# A minibinder at the helical face of an MPN domain

The starting design was a 70-residue minibinder that laid a helix and two strands against an MPN domain-containing protein from Lentisphaerota.

Target sequence: MNHQPWEEMMKLYVKEKSDLGYYASEPSSVFQEFKCLADADQESLWILGTNTKNKVKIKEMINLGGLDSCNVYPRIIFKRLIMTDCSAVIMIHNHPSGIPDPSNDDIRLTSIVKDGAKIFDIRLLDHIIVGENSYFSFREKNLI

Starting binder sequence: GLRIHLRIKFKSDDGGETRERTARTVIDVDSEEEVQRYISIAMGIAEALKSGDDDDEVEEVEVRIRVVRN

The two are predicted to dock like this:
Amino acid sequence: MNHQPWEEMMKLYVKEKSDLGYYASEPSSVFQEFKCLADADQESLWILGTNTKNKVKIKEMINLGGLDSCNVYPRIIFKRLIMTDCSAVIMIHNHPSGIPDPSNDDIRLTSIVKDGAKIFDIRLLDHIIVGENSYFSFREKNLI
Amino acid sequence: GLRIHLRIKFKSDDGGETRERTARTVIDVDSEEEVQRYISIAMGIAEALKSGDDDDEVEEVEVRIRVVRN
Repeated sequence: MNHQPWEEMMKLYVKEKSDLGYYASEPSSVFQEFKCLADADQESLWILGTNTKNKVKIKEMINLGGLDSCNVYPRIIFKRLIMTDCSAVIMIHNHPSGIPDPSNDDIRLTSIVKDGAKIFDIRLLDHIIVGENSYFSFREKNLI
Repeated sequence: GLRIHLRIKFKSDDGGETRERTARTVIDVDSEEEVQRYISIAMGIAEALKSGDDDDEVEEVEVRIRVVRN
């Protein structure tokens, strides 16, 4: 197929943006939902925003392309979370290389979002990096 | 150490109704560098709340910061 996975996810998001209804519970479950991004030829950054019971309220792409400007994405993320009354967030992004190990930029972004979350009493539940048949979870590695 | 008392207060318009929202937090840090980091993050988010090209904008964004030695 010639479609990029992020195109399919954007199309589904536009069509089904109401009642997401499911719970973001396990890193492996989140990985399975976003697994198709491992085949993408570009990096993308996504968020799942949840209520206090981890029920997903929003699923949005924040950026398409390299994560080379850390200062812009936290602002966009928190505006969306605040305006939709989310109490928690999961970040998801993919590495087209298939290797899910975090870059220095990924680590820096995670730190800034963690600190921003404290300001608004929002929980950063995890940051999951999707690779080929594998993922890196900041939560599982005790980095959050 | 240092203790940051932070309040961000703003009004938002959701479906024609204005809501006043307040985020209050207390953050303990060890250095002035960490204080400046949290202030920078808070001001950046407040600026993002102010800016926008649509009708559901946030208005009257107020940031109050007090730092005390603890």

Binder L6, I8, F10, A23, I41 and I45 covered a hydrophobic patch that included target F78, I82, I119 and F120. At its edges, binder R19 and R21 formed salt bridges with target D85, and binder R37 with target D115. Throughout, residues numbered above 70 belong to the target and the rest to the binder.

All structures and outcomes here were computed, so they are predictions of binding rather than measurements. Each variant was built on, and compared with, the best design so far, called the current lead.

## The binder helix and nearby loop

The first variant combined A to L at position 42 with L to P at position 49, and the predicted effect was negative. L42 reached target I119 and F120, but P49 gave up light contact with K79 and I82, and R21 and Y38 lost hydrogen bonds. Proline may have distorted the helix.

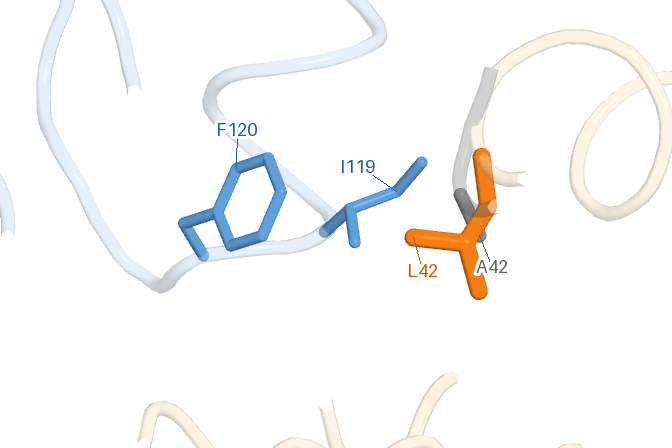
A to L at position 42 beside target I119 and F120, with the old side chain gray, the new one orange and target residues blue. Dashes in these pictures mark polar contacts in a single prediction; the text counts only contacts that most of the models share.

G to S at position 44, A to L at position 46 and G to P at position 52 came out ahead in the prediction. L46 rested against target F120, which alanine had not reached, while S44 only grazed R75 and P52 lay clear of the target. Added hydrophobic burial was a plausible cause, though no edit was isolated. All three entered the current lead.

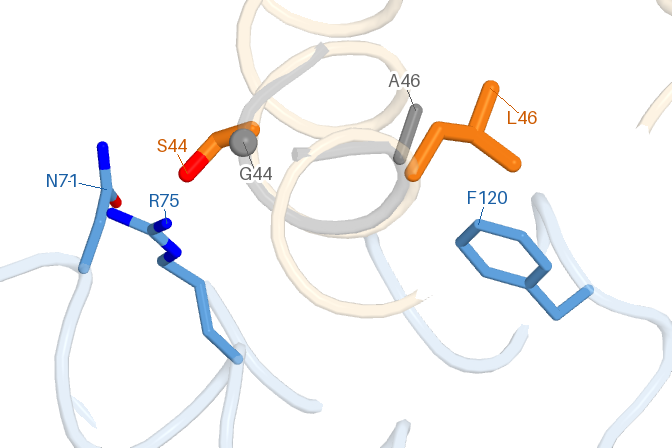
The edits at positions 44 and 46, with target N71, R75 and F120.

R to N at position 21, I to L at position 41 and E to D at position 47 were together predicted to be neutral, and were not kept. N21 lost the salt bridge to target D85 and a hydrogen bond to the C86 backbone. Meanwhile L41 added contact with I112 and D115, and D47 paired with R75, so gains may have offset losses.

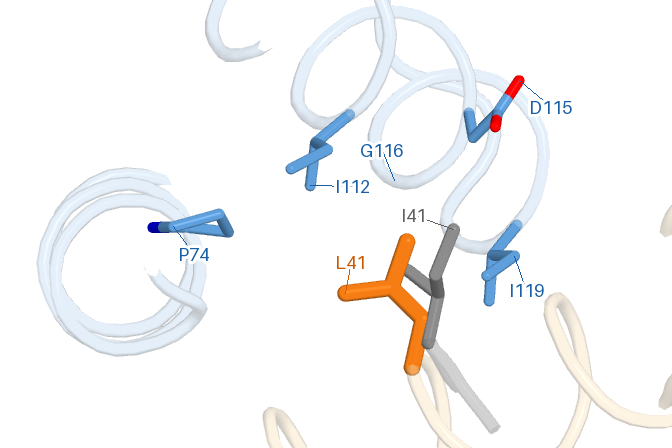
I to L at position 41, with target I112, D115 and I119.

D to Y at position 14 with V to F at position 58 was computed to be favorable, and both were carried forward. Neither residue at position 14 held a contact with the target. The larger F58 spanned target I82 and M83 where valine had met only M83, a possible source of the gain.

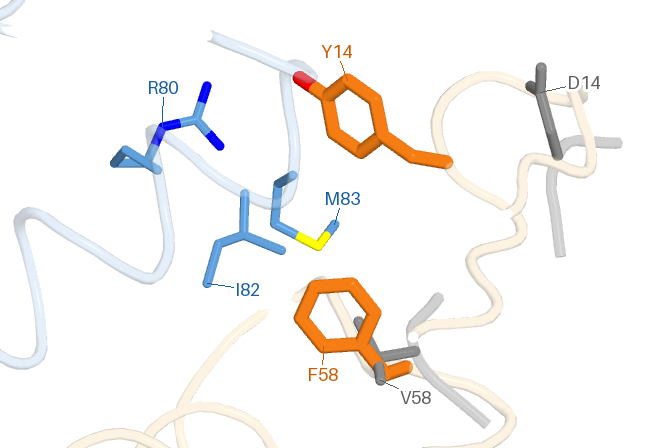
The edits at positions 58 and 14, with target R80, I82 and M83.

The predicted effect of A to M at position 42 with L to V at position 49 was positive, and this became the current lead. Position 42 still met target I119 and position 49 still met K79, so the contacts did not explain the improvement.

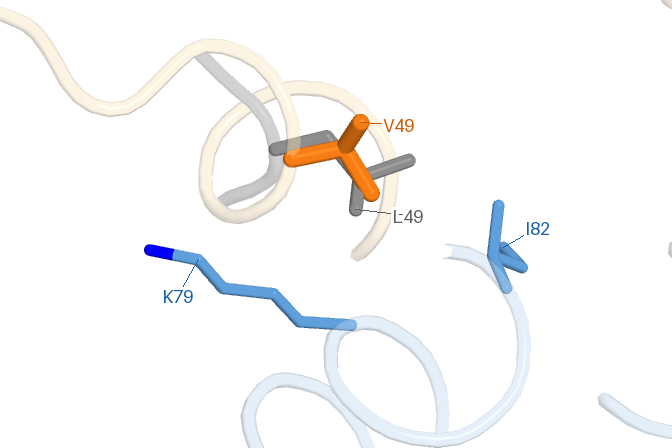
L to V at position 49, with target K79 and I82.

## The D85 edge and the helix beside R75

R to L at position 21 with V to W at position 49 was predicted to be strongly deleterious. W49 made broad contact with target F78, K79, I82 and F120, but L21 could neither pair with D85 nor hydrogen-bond to C86. The extra bulk may have crowded the interface, or failed to repay the lost polar contacts.

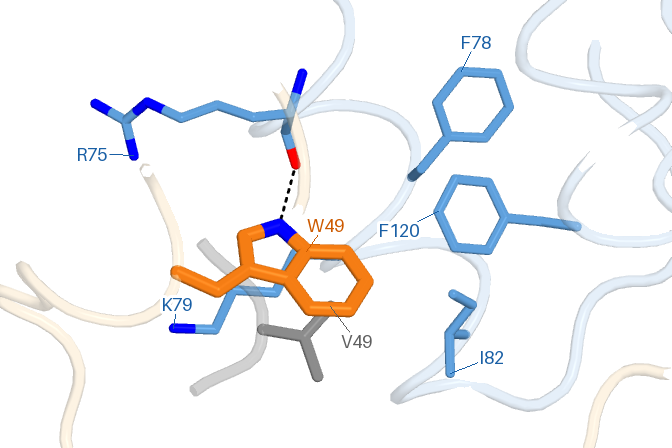
V to W at position 49 among target R75, F78, K79, I82 and F120.

R to M at position 21 with A to E at position 48 also came out far behind in the prediction. E48 gained a salt bridge to target R75 but lost the backbone hydrogen bond to K79. M21 merely leaned on D85, suggesting that a nonpolar chain suited this acidic edge poorly.

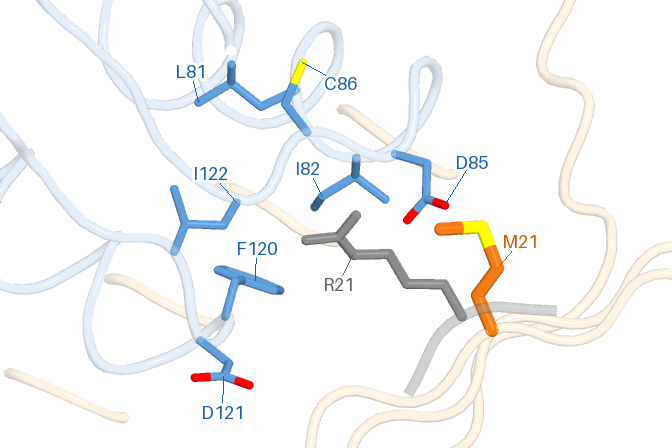
R to M at position 21, with target I82, D85 and C86.

## The D115 edge

F to I at position 10, R to Y at position 37 and S to D at position 44 made little predicted difference and were not retained. I10 kept target I82 but lost F120, Y37 replaced the D115 salt bridge with a hydrogen bond, and D44 paired with R75. These shifts may have balanced out.

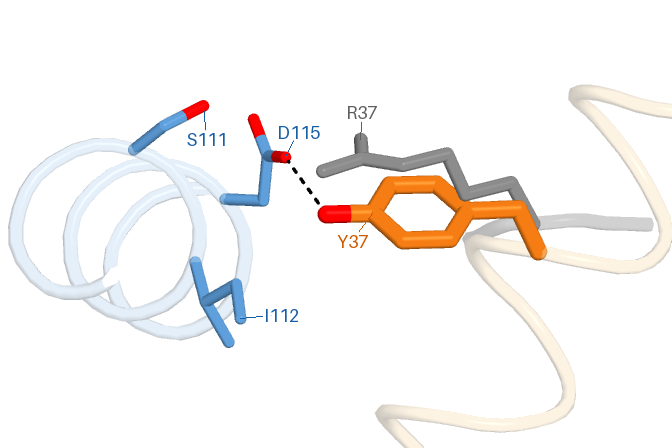
R to Y at position 37, with target S111, I112 and D115.

Paired instead with D to T at position 56, R to Y at position 37 was expected to hurt substantially. Y37 again hydrogen-bonded to target D115, and T56 brushed I82 and M83, where aspartate had made no lasting contact. Either threonine disturbed the loop or the previous variant's other edits had masked a cost of tyrosine.

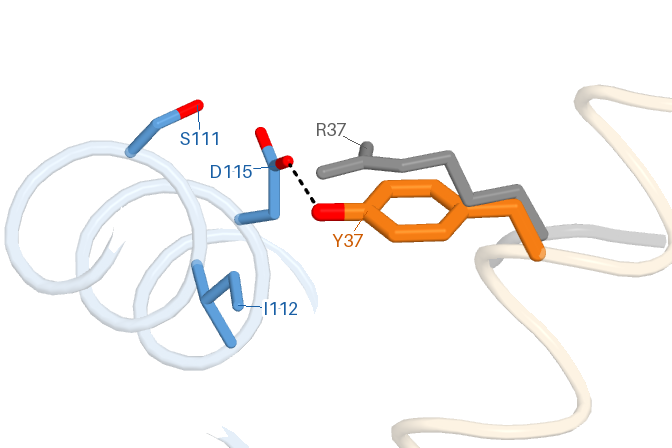
R to Y at position 37 in this variant, beside target S111, I112 and D115.

## Around I119 and F120

F to S at position 10 with M to L at position 42 was computed to be highly unfavorable. L42 added contact with target F120, but S10 lost it and scarcely reached I82. Since isoleucine had been tolerated at position 10, a small polar residue may have left this patch too exposed.

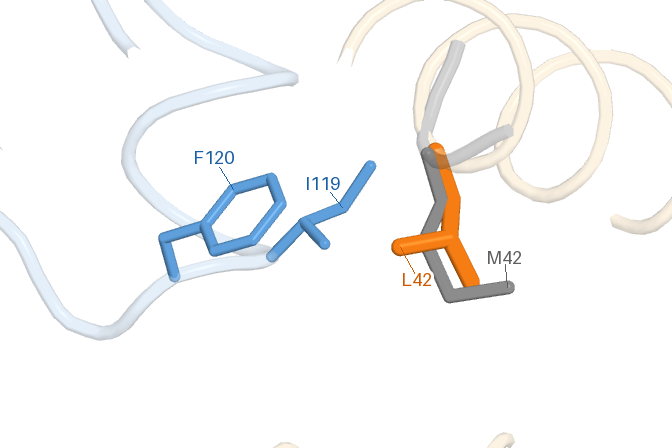
M to L at position 42, with target I119 and F120.

L to K at position 46 with A to Y at position 48 had a large negative predicted effect. K46 withdrew from target F120, while Y48 added contact with I76 but lost the backbone hydrogen bond to K79. Charge probably suited the first site poorly, and bulk perhaps the second.

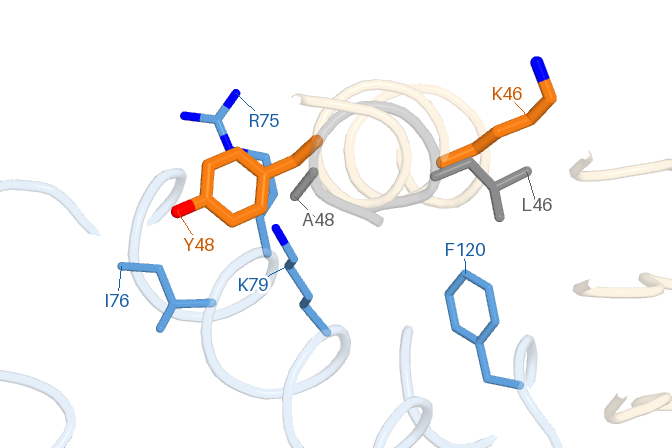
The edits at positions 48 and 46, with target R75, I76, K79 and F120.

R to F at position 19 with A to I at position 23 fell well behind in the prediction. F19 could not reproduce arginine's hydrogen bond to the target M83 backbone. I23 met F120 just as alanine had, so its added bulk brought no new partner.

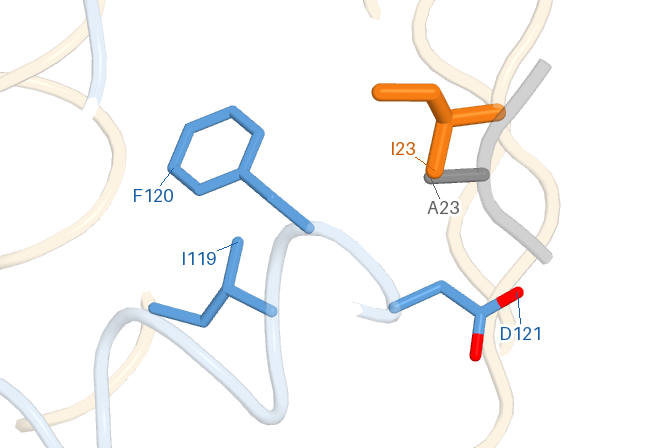
A to I at position 23, with target I119, F120 and D121.

I to M at position 8 with R to V at position 21 was predicted to be markedly deleterious. M8 reached target I119 as well as F120, but V21 lost the polar links to D85 and C86. This fitted the earlier losses with nonpolar residues at position 21, although none was tested alone.

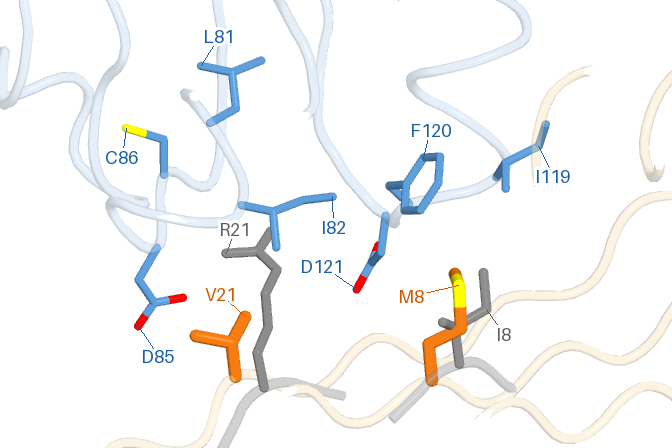
The edits at positions 21 and 8, with target D85, C86, I119 and F120.

## The rim at R75 and M83

S to D at position 44 with F to V at position 58 was predicted to be neutral, leaving the current lead in place. D44 hydrogen-bonded to target R75 through the backbone, and V58 touched M83 instead of I82. Phenylalanine therefore seemed dispensable, at least alongside D44.

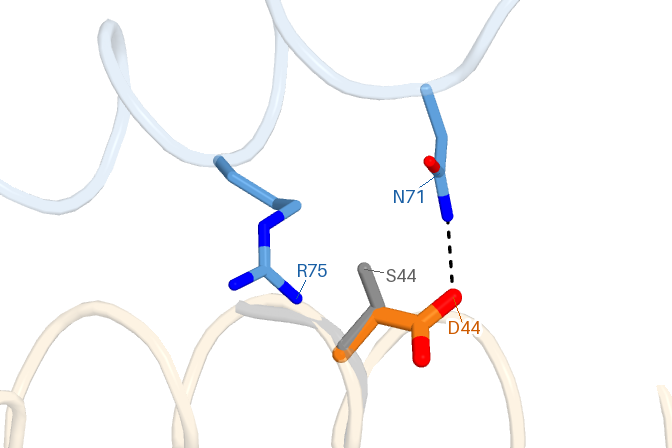
S to D at position 44, with target N71 and R75.

## The center of the hydrophobic patch

I to A at position 27, M to F at position 42 and L to I at position 46 were expected to hurt severely. The replaced residues had covered target K118, I119 and F120, and the variant could not be placed reliably on the target. Reshaping so much of this surface may have spoiled the fit.

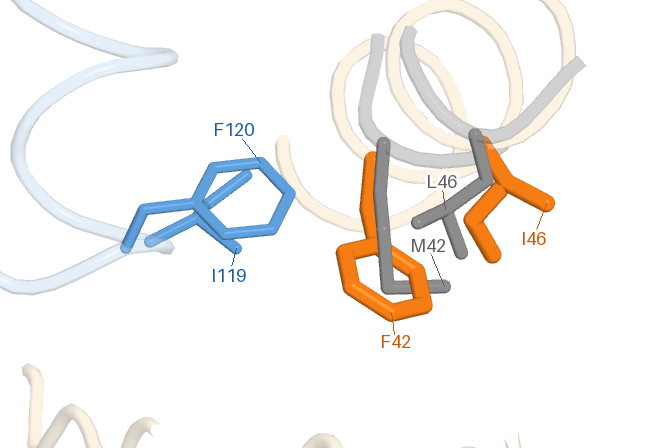
The edits at positions 42 and 46, with target I119 and F120.

For I to A at position 8 with A to F at position 23, the predicted effect was strongly negative. F23 reached target I82 and F120, but both A8 and L46 lost F120. Moving bulk from one strand to the other apparently failed to preserve the packing.

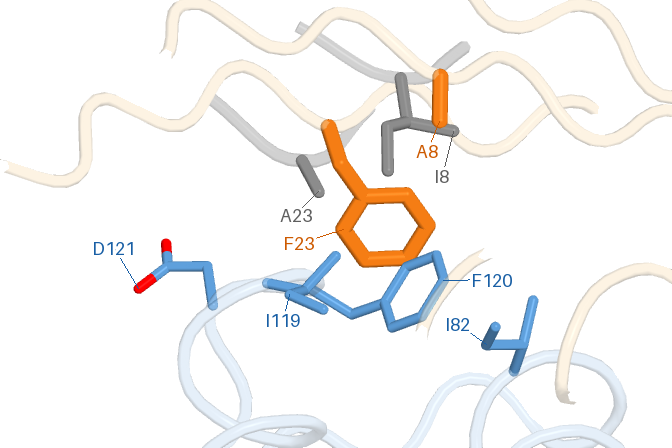
The edits at positions 23 and 8, with target I82, I119 and F120.

F to Y at position 10 with L to H at position 46 came out far behind in the prediction. Y10 retained target I82 and F120, whereas H46 only skimmed F120. Both edits put polar groups against a nonpolar surface, where shedding water was probably costly.

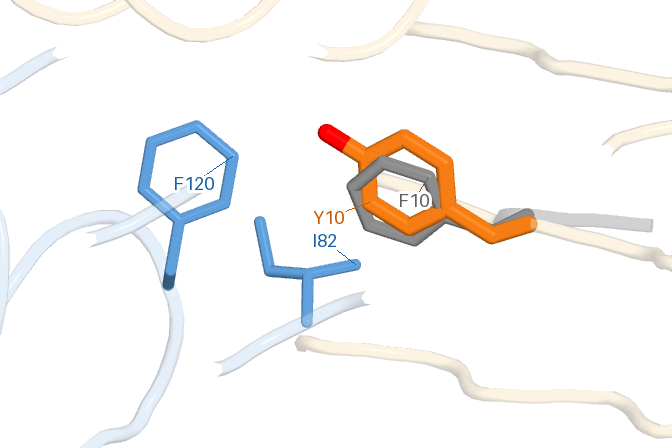
F to Y at position 10, with target I82 and F120.

I to Y at position 8 with R to E at position 37 was computed to be very unfavorable. No trustworthy binding arrangement emerged. Tyrosine may have been too large beside target F120, and glutamate may have repelled D115, arginine's former partner.

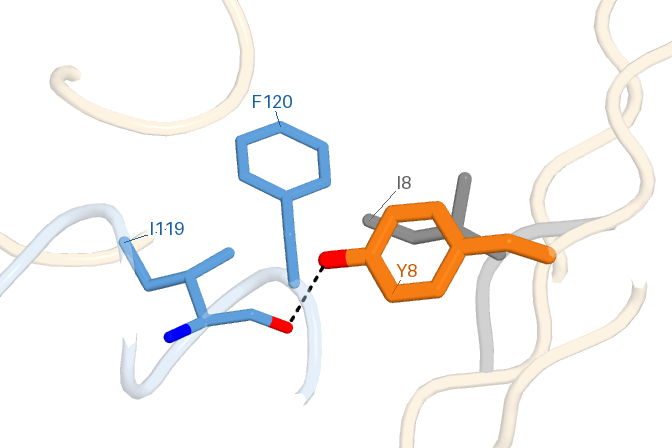
I to Y at position 8, with target I119 and F120.

## What the target favors

The best design overall was the fifth variant, carrying Y14, M42, S44, L46, V49, P52 and F58. It came out far ahead of the start in the prediction, with a confidently modelled interface.

Final binder sequence: GLRIHLRIKFKSDYGGETRERTARTVIDVDSEEEVQRYISIMMSILEAVKSPDDDDEFEEVEVRIRVVRN

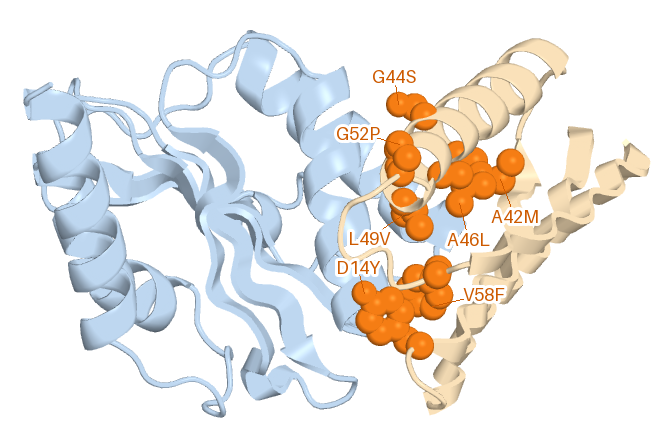
The final complex, with the target pale blue, the binder pale orange and side chains that differ from the start as orange spheres.

Because edits always came in groups, preferences at single positions remained inferences. The predictions favored closely fitted hydrophobic cover: binder L6, I27, Y38, I41 and M42 over target I119, and I8, F10, A23, I45 and L46 around F120. Alanine appeared best at positions 23 and 48, and a modest aliphatic residue at 49. At the edges, they favored arginine at position 19 for the target M83 backbone, at 21 for D85 and C86, and at 37 for D115, while positions 44 and 58 seemed more permissive.

They disfavored polar residues at positions 10 and 46, nonpolar ones at 21, an acid facing D115, proline within the helix, and redistributed bulk around F120. Extra contacts alone were no guide, since several variants gained them and still fell behind in predicted binding.